User: The target is a Panacea domain-containing protein from Corynebacterium.

Target sequence: MTTGKDVAAYIVDQYGEHDKLQLMKLAYFVQAWSLAWDGVPAFDSRIEAWKHGPVAKDIYHVVGGRHRPDLVASVPGGDSRNVDARVREVVSSIMDCFGELTSRELVDETHNCSAWITARGDLAESDSSNEEITHEMMRAWHSRQLREGCGRIPTKPKSVVEVADDASFMAAFQRQKANWRETERRLAAR

Starting minibinder: MRIKTADEQGAEKDAEFHTFMDAALKTFKSGKGITPQKLAQIVIERSTQINHEVDAIMDADEAAQ

Co-folded model of the target and the binder:
């Protein structure tokens, strides 16, 4: 599984230095739209709903914190070569849509048009939180956004699934069954 | 043709999903015709499409309340 650090490294390698807050929000949108479009995560980071928007914990550990530079030129422990072709296409679409936004604009976008809202619940905007933004929260919120046509919506890339063998089919099959269990809960709870 | 309720539409989508997934698994196990790579792509695309259709059913039902 591609790591969040790998995706962050790919963004920096392909699109240049980025503010660390920009990088966190861009990584969030890569994950959220991969889930909304394909039901498949782009990377395996835990993402939390911090007061300044979504944070991928593994990326934060290597580029974040007030003692590190604001501009990120490299991502320790990330390898852009580990980003598969499907995820590269997702990144391209996210950068086309969000890549020119400032840190402030990206934070505002995540506060107004993302699953961060769901994970914050009743918290005030200034409240600290480490609540997880789950895969299902991201998939559901951005799938709804896609149908309603609100906010910034990136263009869906052509889907590319790298499947090397029979075990890879079963992984995709089991993933889609697991995603459907959440849909079953939603249907039953109506 | 009458308008189906959200419960009826949801039940139809659940049946559609399981029928499709069962057929995909059977095709995979048979080893005939389609490659595992192409079948995996179809599983992801189709199951995601069905899930989006459920999302639309639930959004429409919520809006009607």
């Amino acid at each position: 599984m591609t790591t969040g650090k790998d995706v962050a490294a790919y963004i920096v390698d392909q699109y240049g230095e980025h503010d660390k807050l920009q990088l966190m929000k861009l990584a969030y949108f890569v994950q959220a739209w991969s889930l909304a479009w394909d039901g498949v995560p782009a990377f395996d980071s835990r993402i939390e709903a911090w007061k300044h928007g979504p944070v991928a914990k593994d990326i934060y550990h290597v580029v974040g914190g007030r003692h590190r530079p604001d501009l990120v030129a490299s991502v320790p422990g990330g390898d852009s070569r580990n980003v598969d072709a499907r995820v590269r296409e997702v990144v391209s679409s996210i950068m086309d849509c969000f890549g020119e936004l400032t840190s402030r604009e990206l934070v505002d976008e995540t506060h107004n048009c993302s699953a961060w809202i769901t994970a914050r619940g009743d918290l005030a905007e200034s409240d600290s939180s480490n609540e997880e933004i789950t895969h299902e929260m991201m998939r559901a919120w951005h799938s709804r956004q896609l149908r309603e046509g609100c906010g910034r919506i990136p263009t869906k890339p052509k889907s590319v699934v790298e499947v090397a063998d029979d075990a890879s089919f079963m992984a995709a099959f089991q993933r889609q069954k697991a995603n459907w269990r959440e849909t079953e809960r939603r249907l039953a709870a109506r | 043709m009458r308008i189906k309720t959200a419960d009826e539409q949801g039940a139809e989508k659940d049946a559609e999903f399981h029928t499709f997934m069962d057929a995909a698994l059977k095709t995979f196990k048979s080893g005939k015709g389609i490659t595992p790579q192409k079948l995996a792509q179809i599983v992801i695309e189709r199951s995601t499409q069905i899930n989006h259709e459920v999302d639309a059913i639930m959004d429409a039902d919520e809006a009607a309340q």

All structures and binding outcomes here are computed predictions, not measurements. What does F17P/I44V/D55I do to the binder?

Expert: It ranks far worse, so the start remains the working design. Originally, binder Phe17 rests on target Trp180, Ile44 against a patch including target Asp38 and Gln176, and Asp55 pairs with target Arg139, Arg147 and Arg186. The variant cannot be placed reliably, but proline may disrupt the first helix, and isoleucine cannot form salt bridges.

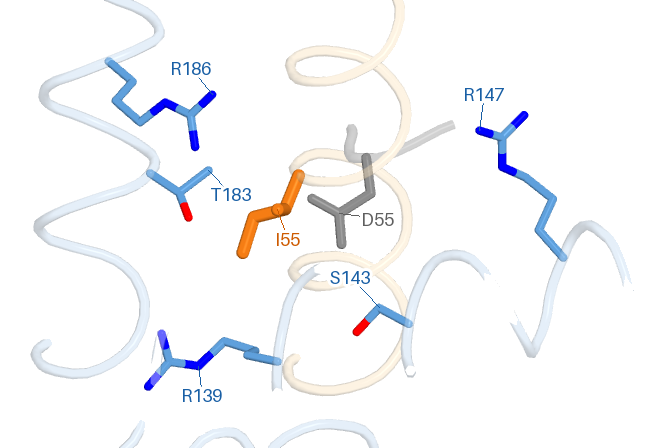
D55I near target Arg139, Arg147 and Arg186, with the old side chain gray, the new one orange and target residues blue. Dashes in these pictures mark polar contacts in a single prediction; a bond that most other predictions lack is treated as absent in the text.

User: What about D14F/M58S?

Expert: This step comes out behind in the prediction and is dropped. Binder Asp14 normally hydrogen-bonds to target Trp180, while Met58 lies against target Arg186 and Arg190. The new arrangement is uncertain, though phenylalanine cannot make that bond and serine offers less packing surface.

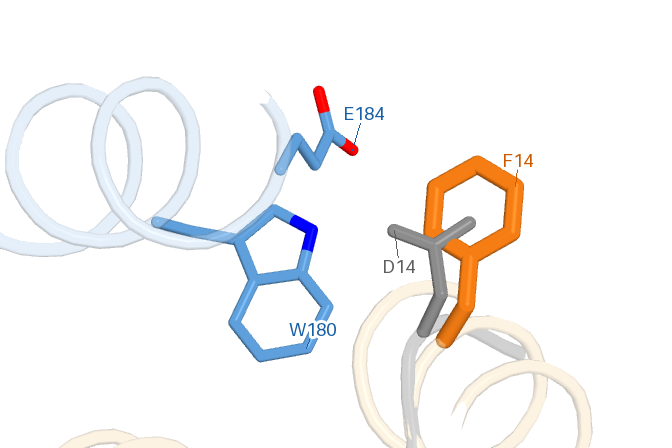
D14F beside target Trp180 and Glu184.

User: And L39E/I44K/E62M?

Expert: It is expected to hurt and is set aside. Binder Glu39 puts a charge against target Phe169, Lys44 only grazes target Gln176 where isoleucine packed broadly, and Met62 gives up a salt bridge to target Arg144. Any of these could contribute.

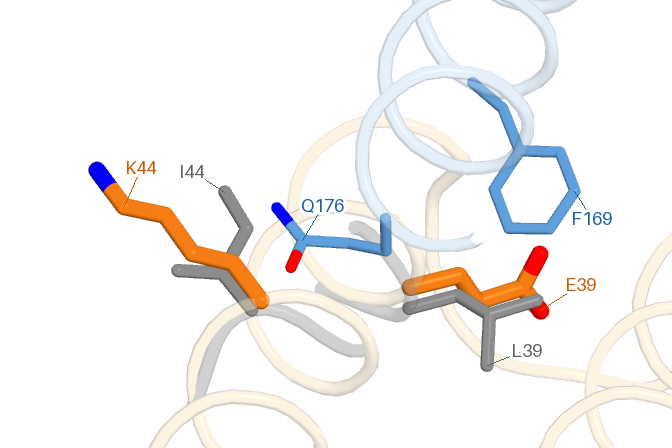
I44K and L39E near target Phe169 and Gln176, with the old binder overlaid on the new pose.

User: How does F28H fare?

Expert: It ranks about level, and the working design keeps Phe28. Histidine retains contact with target Asp166 and Phe169 but loses Met170, suggesting that a smaller ring can do most of this job.

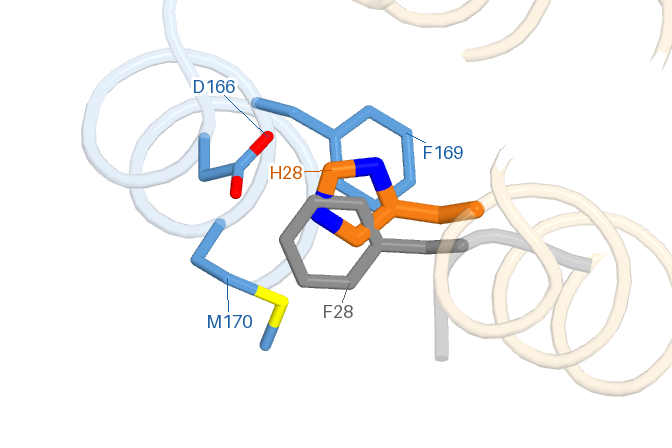
F28H with target Asp166, Phe169 and Met170.

User: What happens with F17Y/H52T?

Expert: The modelled interaction gets stronger, and both swaps are kept. Binder Tyr17 still leans on target Trp180, and its hydroxyl allows hydrogen bonds to the target backbone at Gln176 and Lys177. Binder Thr52 loses histidine's bonds to target Ala36 and Ser143. Tyrosine looks the likelier benefit, but this step cannot separate them.

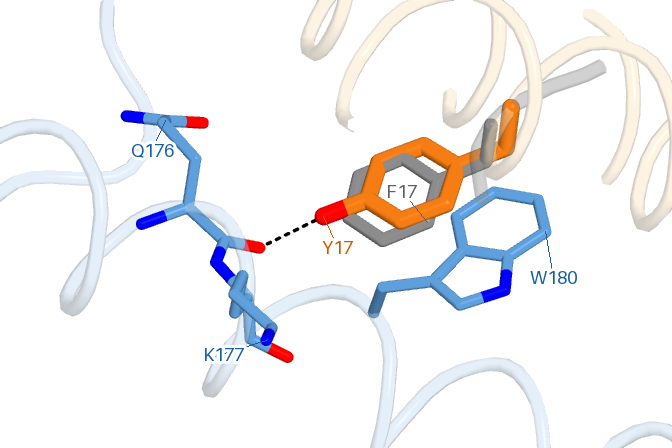
F17Y with target Gln176, Lys177 and Trp180.

User: What does G10L/I50L/N51R do?

Expert: It comes out ahead in the prediction and joins the working design. Binder Leu10 reaches target Leu187 and Arg190, where glycine offered almost nothing. On the second helix, Leu50 preserves contact with target Trp180. Binder Arg51 keeps asparagine's hydrogen bond to target Thr183 and adds a salt bridge to Glu136, despite nearing the target's positive Arg139. Added packing and charge pairing may both help.

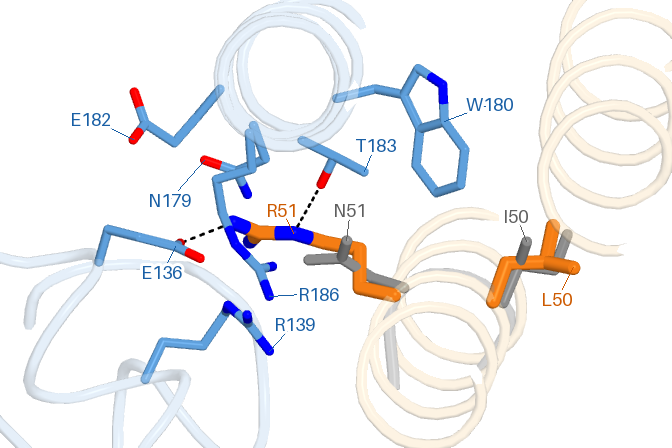
N51R and I50L among target residues including Glu136, Arg139, Trp180 and Thr183.

User: And Q37F/A40G?

Expert: The pair ranks worse and is discarded. Binder Gln37 hydrogen-bonds to the backbone of target loop residues Val161 and Val163, whereas phenylalanine bonds only to Val163. Binder Gly40 loses most of alanine's contact with target Val163 and Phe169, and may also loosen the helix.

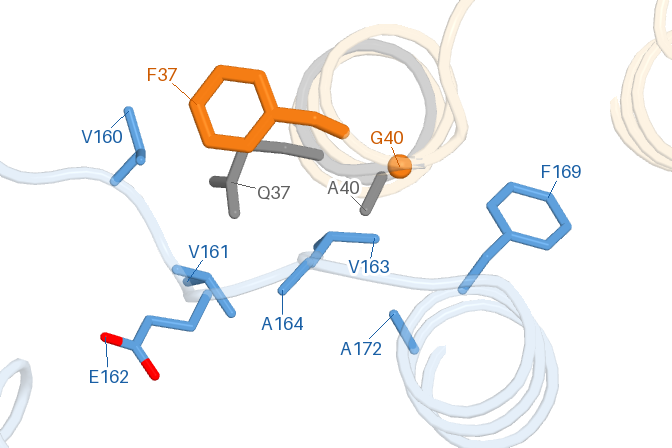
Q37F and A40G near target Val161, Val163 and Phe169.

User: What about P36L?

Expert: This swap is predicted to be advantageous and is carried forward. Binder Pro36 only skims the target, while leucine settles against target Asp165 and Phe169. As the sole swap it earns the credit, probably by filling space near the start of the second helix.

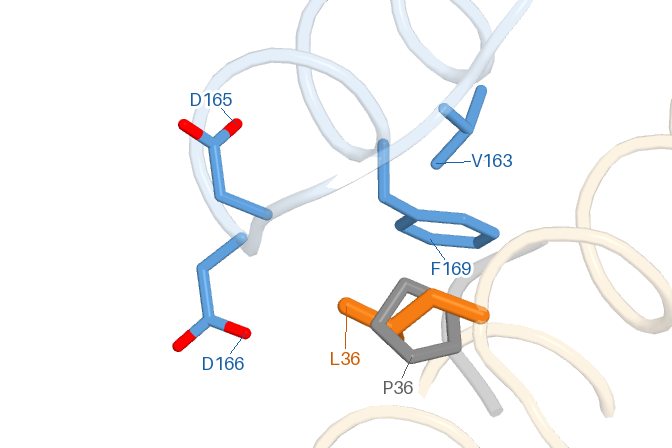
P36L with target Val163, Asp165, Asp166 and Phe169.

User: How does D14N/V54K compare?

Expert: It falls far behind in the prediction and is dropped. Binder Asn14 loses the hydrogen bond to target Trp180. Lys54 gains one to target Thr183 but brings a charge beside that tryptophan. Binder Leu10 and Tyr17 also lose contacts, so the first helix may sit less snugly.

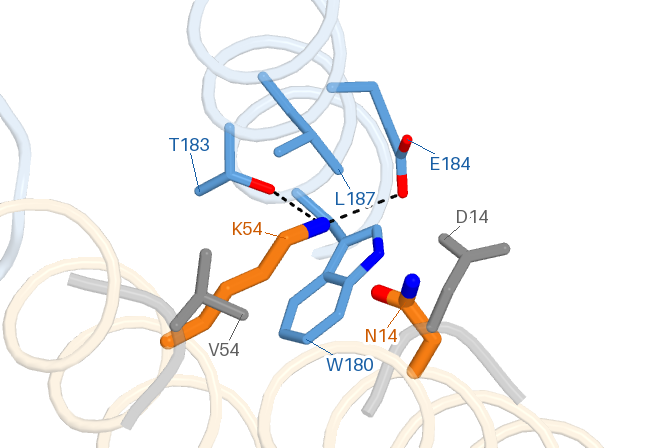
V54K and D14N around target Trp180, Thr183, Glu184 and Leu187.

User: What comes of F28Y/T48G?

Expert: The modelled interaction gets much weaker, so neither swap stays. Binder Tyr28 keeps the ring's contacts and adds a hydrogen bond to target Asp166, but Gly48 loses threonine's bond to the backbone of target Trp37. A flexible glycine in mid-helix is a plausible cause, although tyrosine may contribute.

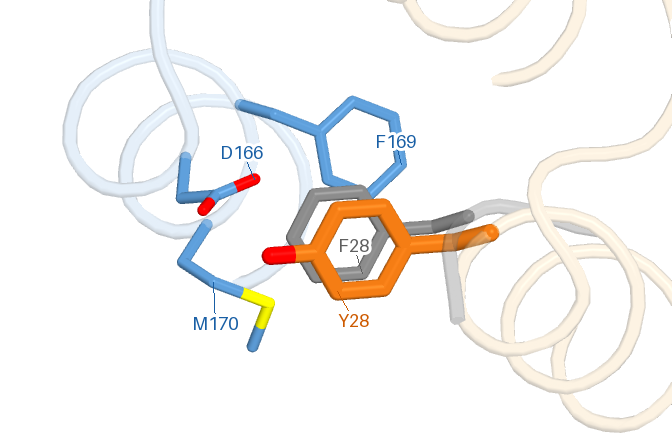
F28Y beside target Asp166, Phe169 and Met170.

User: And A24E/L39I/D59R?

Expert: This step is predicted to be very damaging and is rejected. Binder Asp59 pairs with target Arg147, so arginine probably turns attraction into repulsion. Ile39 still meets target Phe169, but binder Leu36 and Val43 lose that ring. Binder Glu24 finds no stable partner where alanine brushed target Phe173.

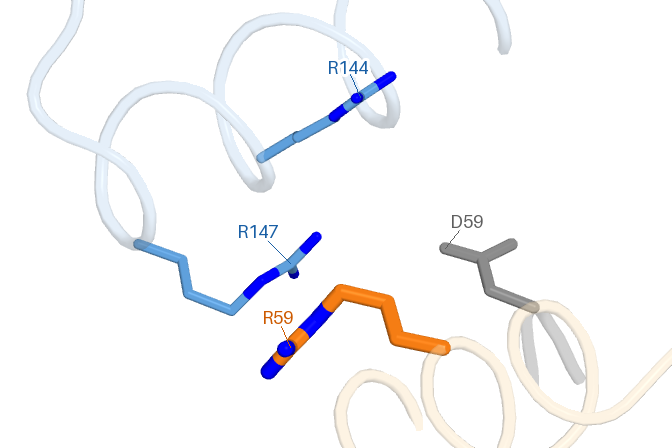
D59R near target Arg144 and Arg147.

User: What does L10I/Y17F/D61E do?

Expert: It ranks far worse, leaving the working design unchanged. Binder Ile10 holds target Leu187 but loses Arg190, and Phe17 lacks the hydroxyl for bonding to target Gln176. Binder Glu61 preserves the salt bridge to target Arg190. This fits a role for Leu10 and Tyr17 without isolating either.

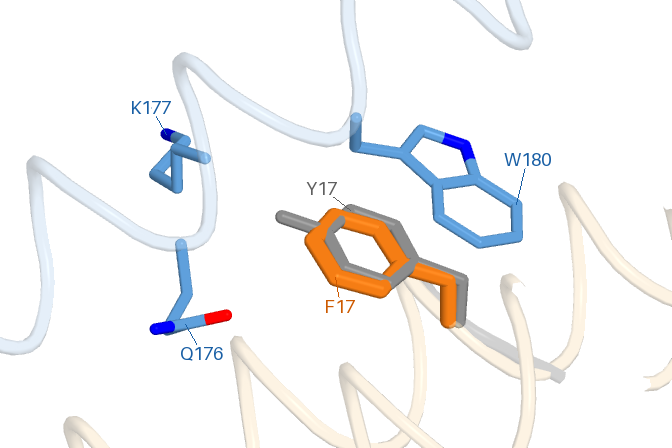
Y17F with target Gln176, Lys177 and Trp180.

User: How about L10N/F28I?

Expert: It is expected to hurt badly and is not kept. Binder Asn10 loses target Arg190, while Ile28 retains target Phe169 but loses Asp166 and Met170. Since histidine shed Met170 at no clear cost, the other losses seem more important.

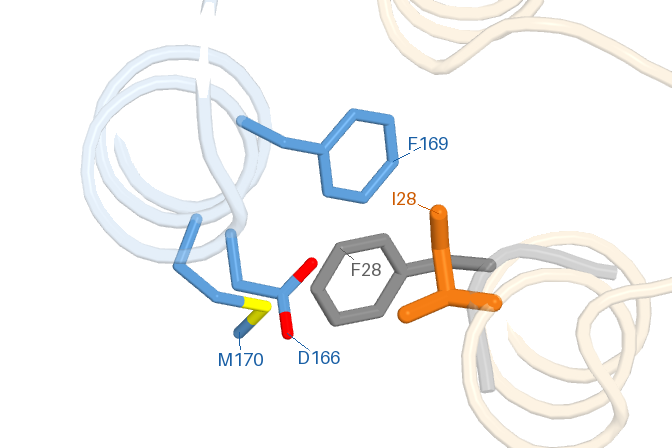
F28I with target Asp166, Phe169 and Met170.

User: What happens with Q41V/I44Y/S47W?

Expert: It comes out far behind in the prediction and is abandoned. Binder Tyr44 adds a hydrogen bond to target Asp38, and Trp47 spreads beyond serine's contact with target Gln176 to reach Asn179 and Trp180. However, binder Val41 loses the bond to target Lys158, and binder Val43 leaves target Phe169 and Phe173. The bulky rings may displace their neighbours.

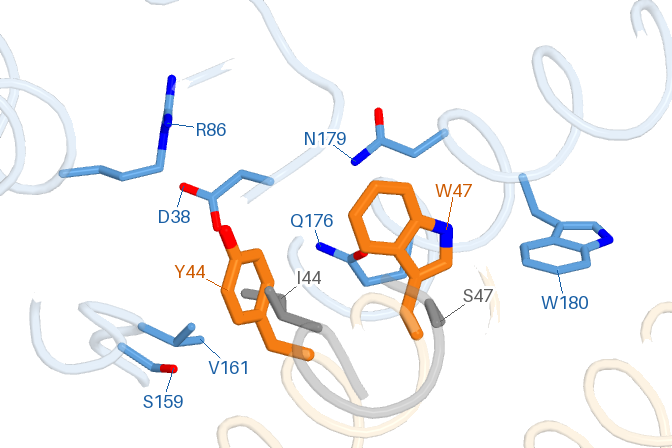
I44Y and S47W among target residues including Asp38, Val161, Gln176 and Trp180.

User: And L25I/A56E?

Expert: The pair ranks far worse and is dropped. Binder Ile25 still touches target Met170 and Phe173, and Glu56 adds a salt bridge to alanine's former neighbour, target Arg147, so the local contacts do not explain the result. Elsewhere, binder His18 and Gln41 lose hydrogen bonds to target Glu184 and Lys158, perhaps reflecting a shifted fit.

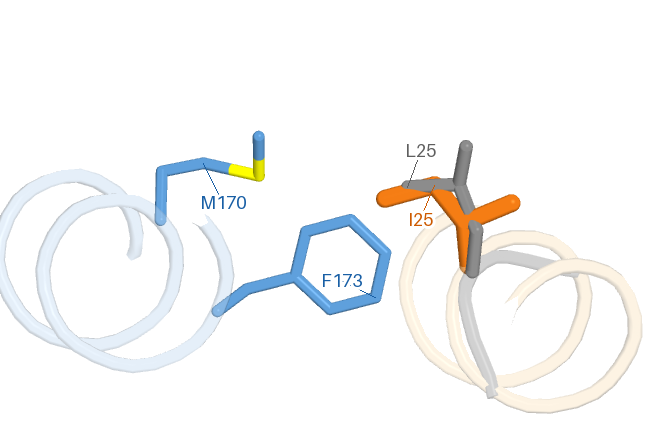
L25I beside target Met170 and Phe173.

User: Which design ranks best overall?

Expert: The working design carrying G10L/F17Y/P36L/I50L/N51R/H52T ranks far better than the start, and its interface is predicted with confidence.

Its sequence: MRIKTADEQLAEKDAEYHTFMDAALKTFKSGKGITLQKLAQIVIERSTQLRTEVDAIMDADEAAQ

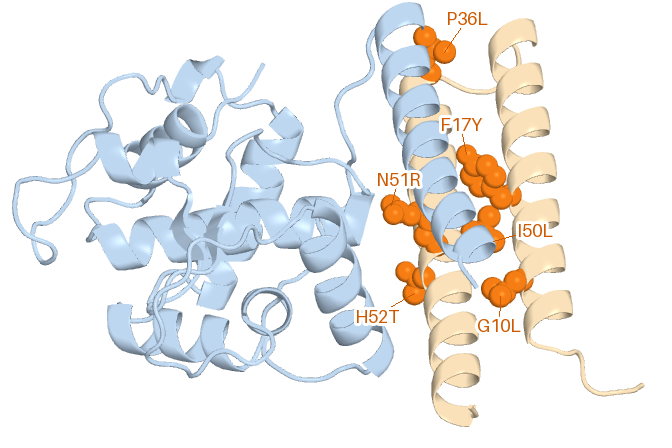
The whole final complex, with the target pale blue, the binder pale orange and side chains that differ from the start as orange spheres.

User: What does this target want from a binder?

Expert: The predictions favor hydrophobic cover over two target patches. Around target Phe169, Met170 and Phe173, the binder supplies Met21, Leu25, Leu36, Leu39, Ala40, Val43 and a ring at position 28, either phenylalanine or histidine. Leu36 is the only gain shown in isolation. Around target Trp180, it supplies Leu50 and Val54 for packing, plus Asp14 and Tyr17 for hydrogen bonds. Binder Leu10 extends the cover to target Leu187 and Arg190.

Beside these patches, the predictions favor binder Ile44 for packing, and polar Gln37, Gln41 and Thr48 for bonding to the target backbone. Acidic binder residues at 7, 55, 59 and 61 complement the target's arginines, while binder Arg51 pairs with target Glu136.

The warnings are less certain because they come from combined swaps. The predictions disfavor proline or glycine within the helices, charges at hydrophobic binder positions 39, 44 and 54, a positive residue facing target Arg147, and bulky rings at binder positions 44 and 47 together. An added hydrogen bond or salt bridge is no assurance of a better ranking when established contacts disappear with it.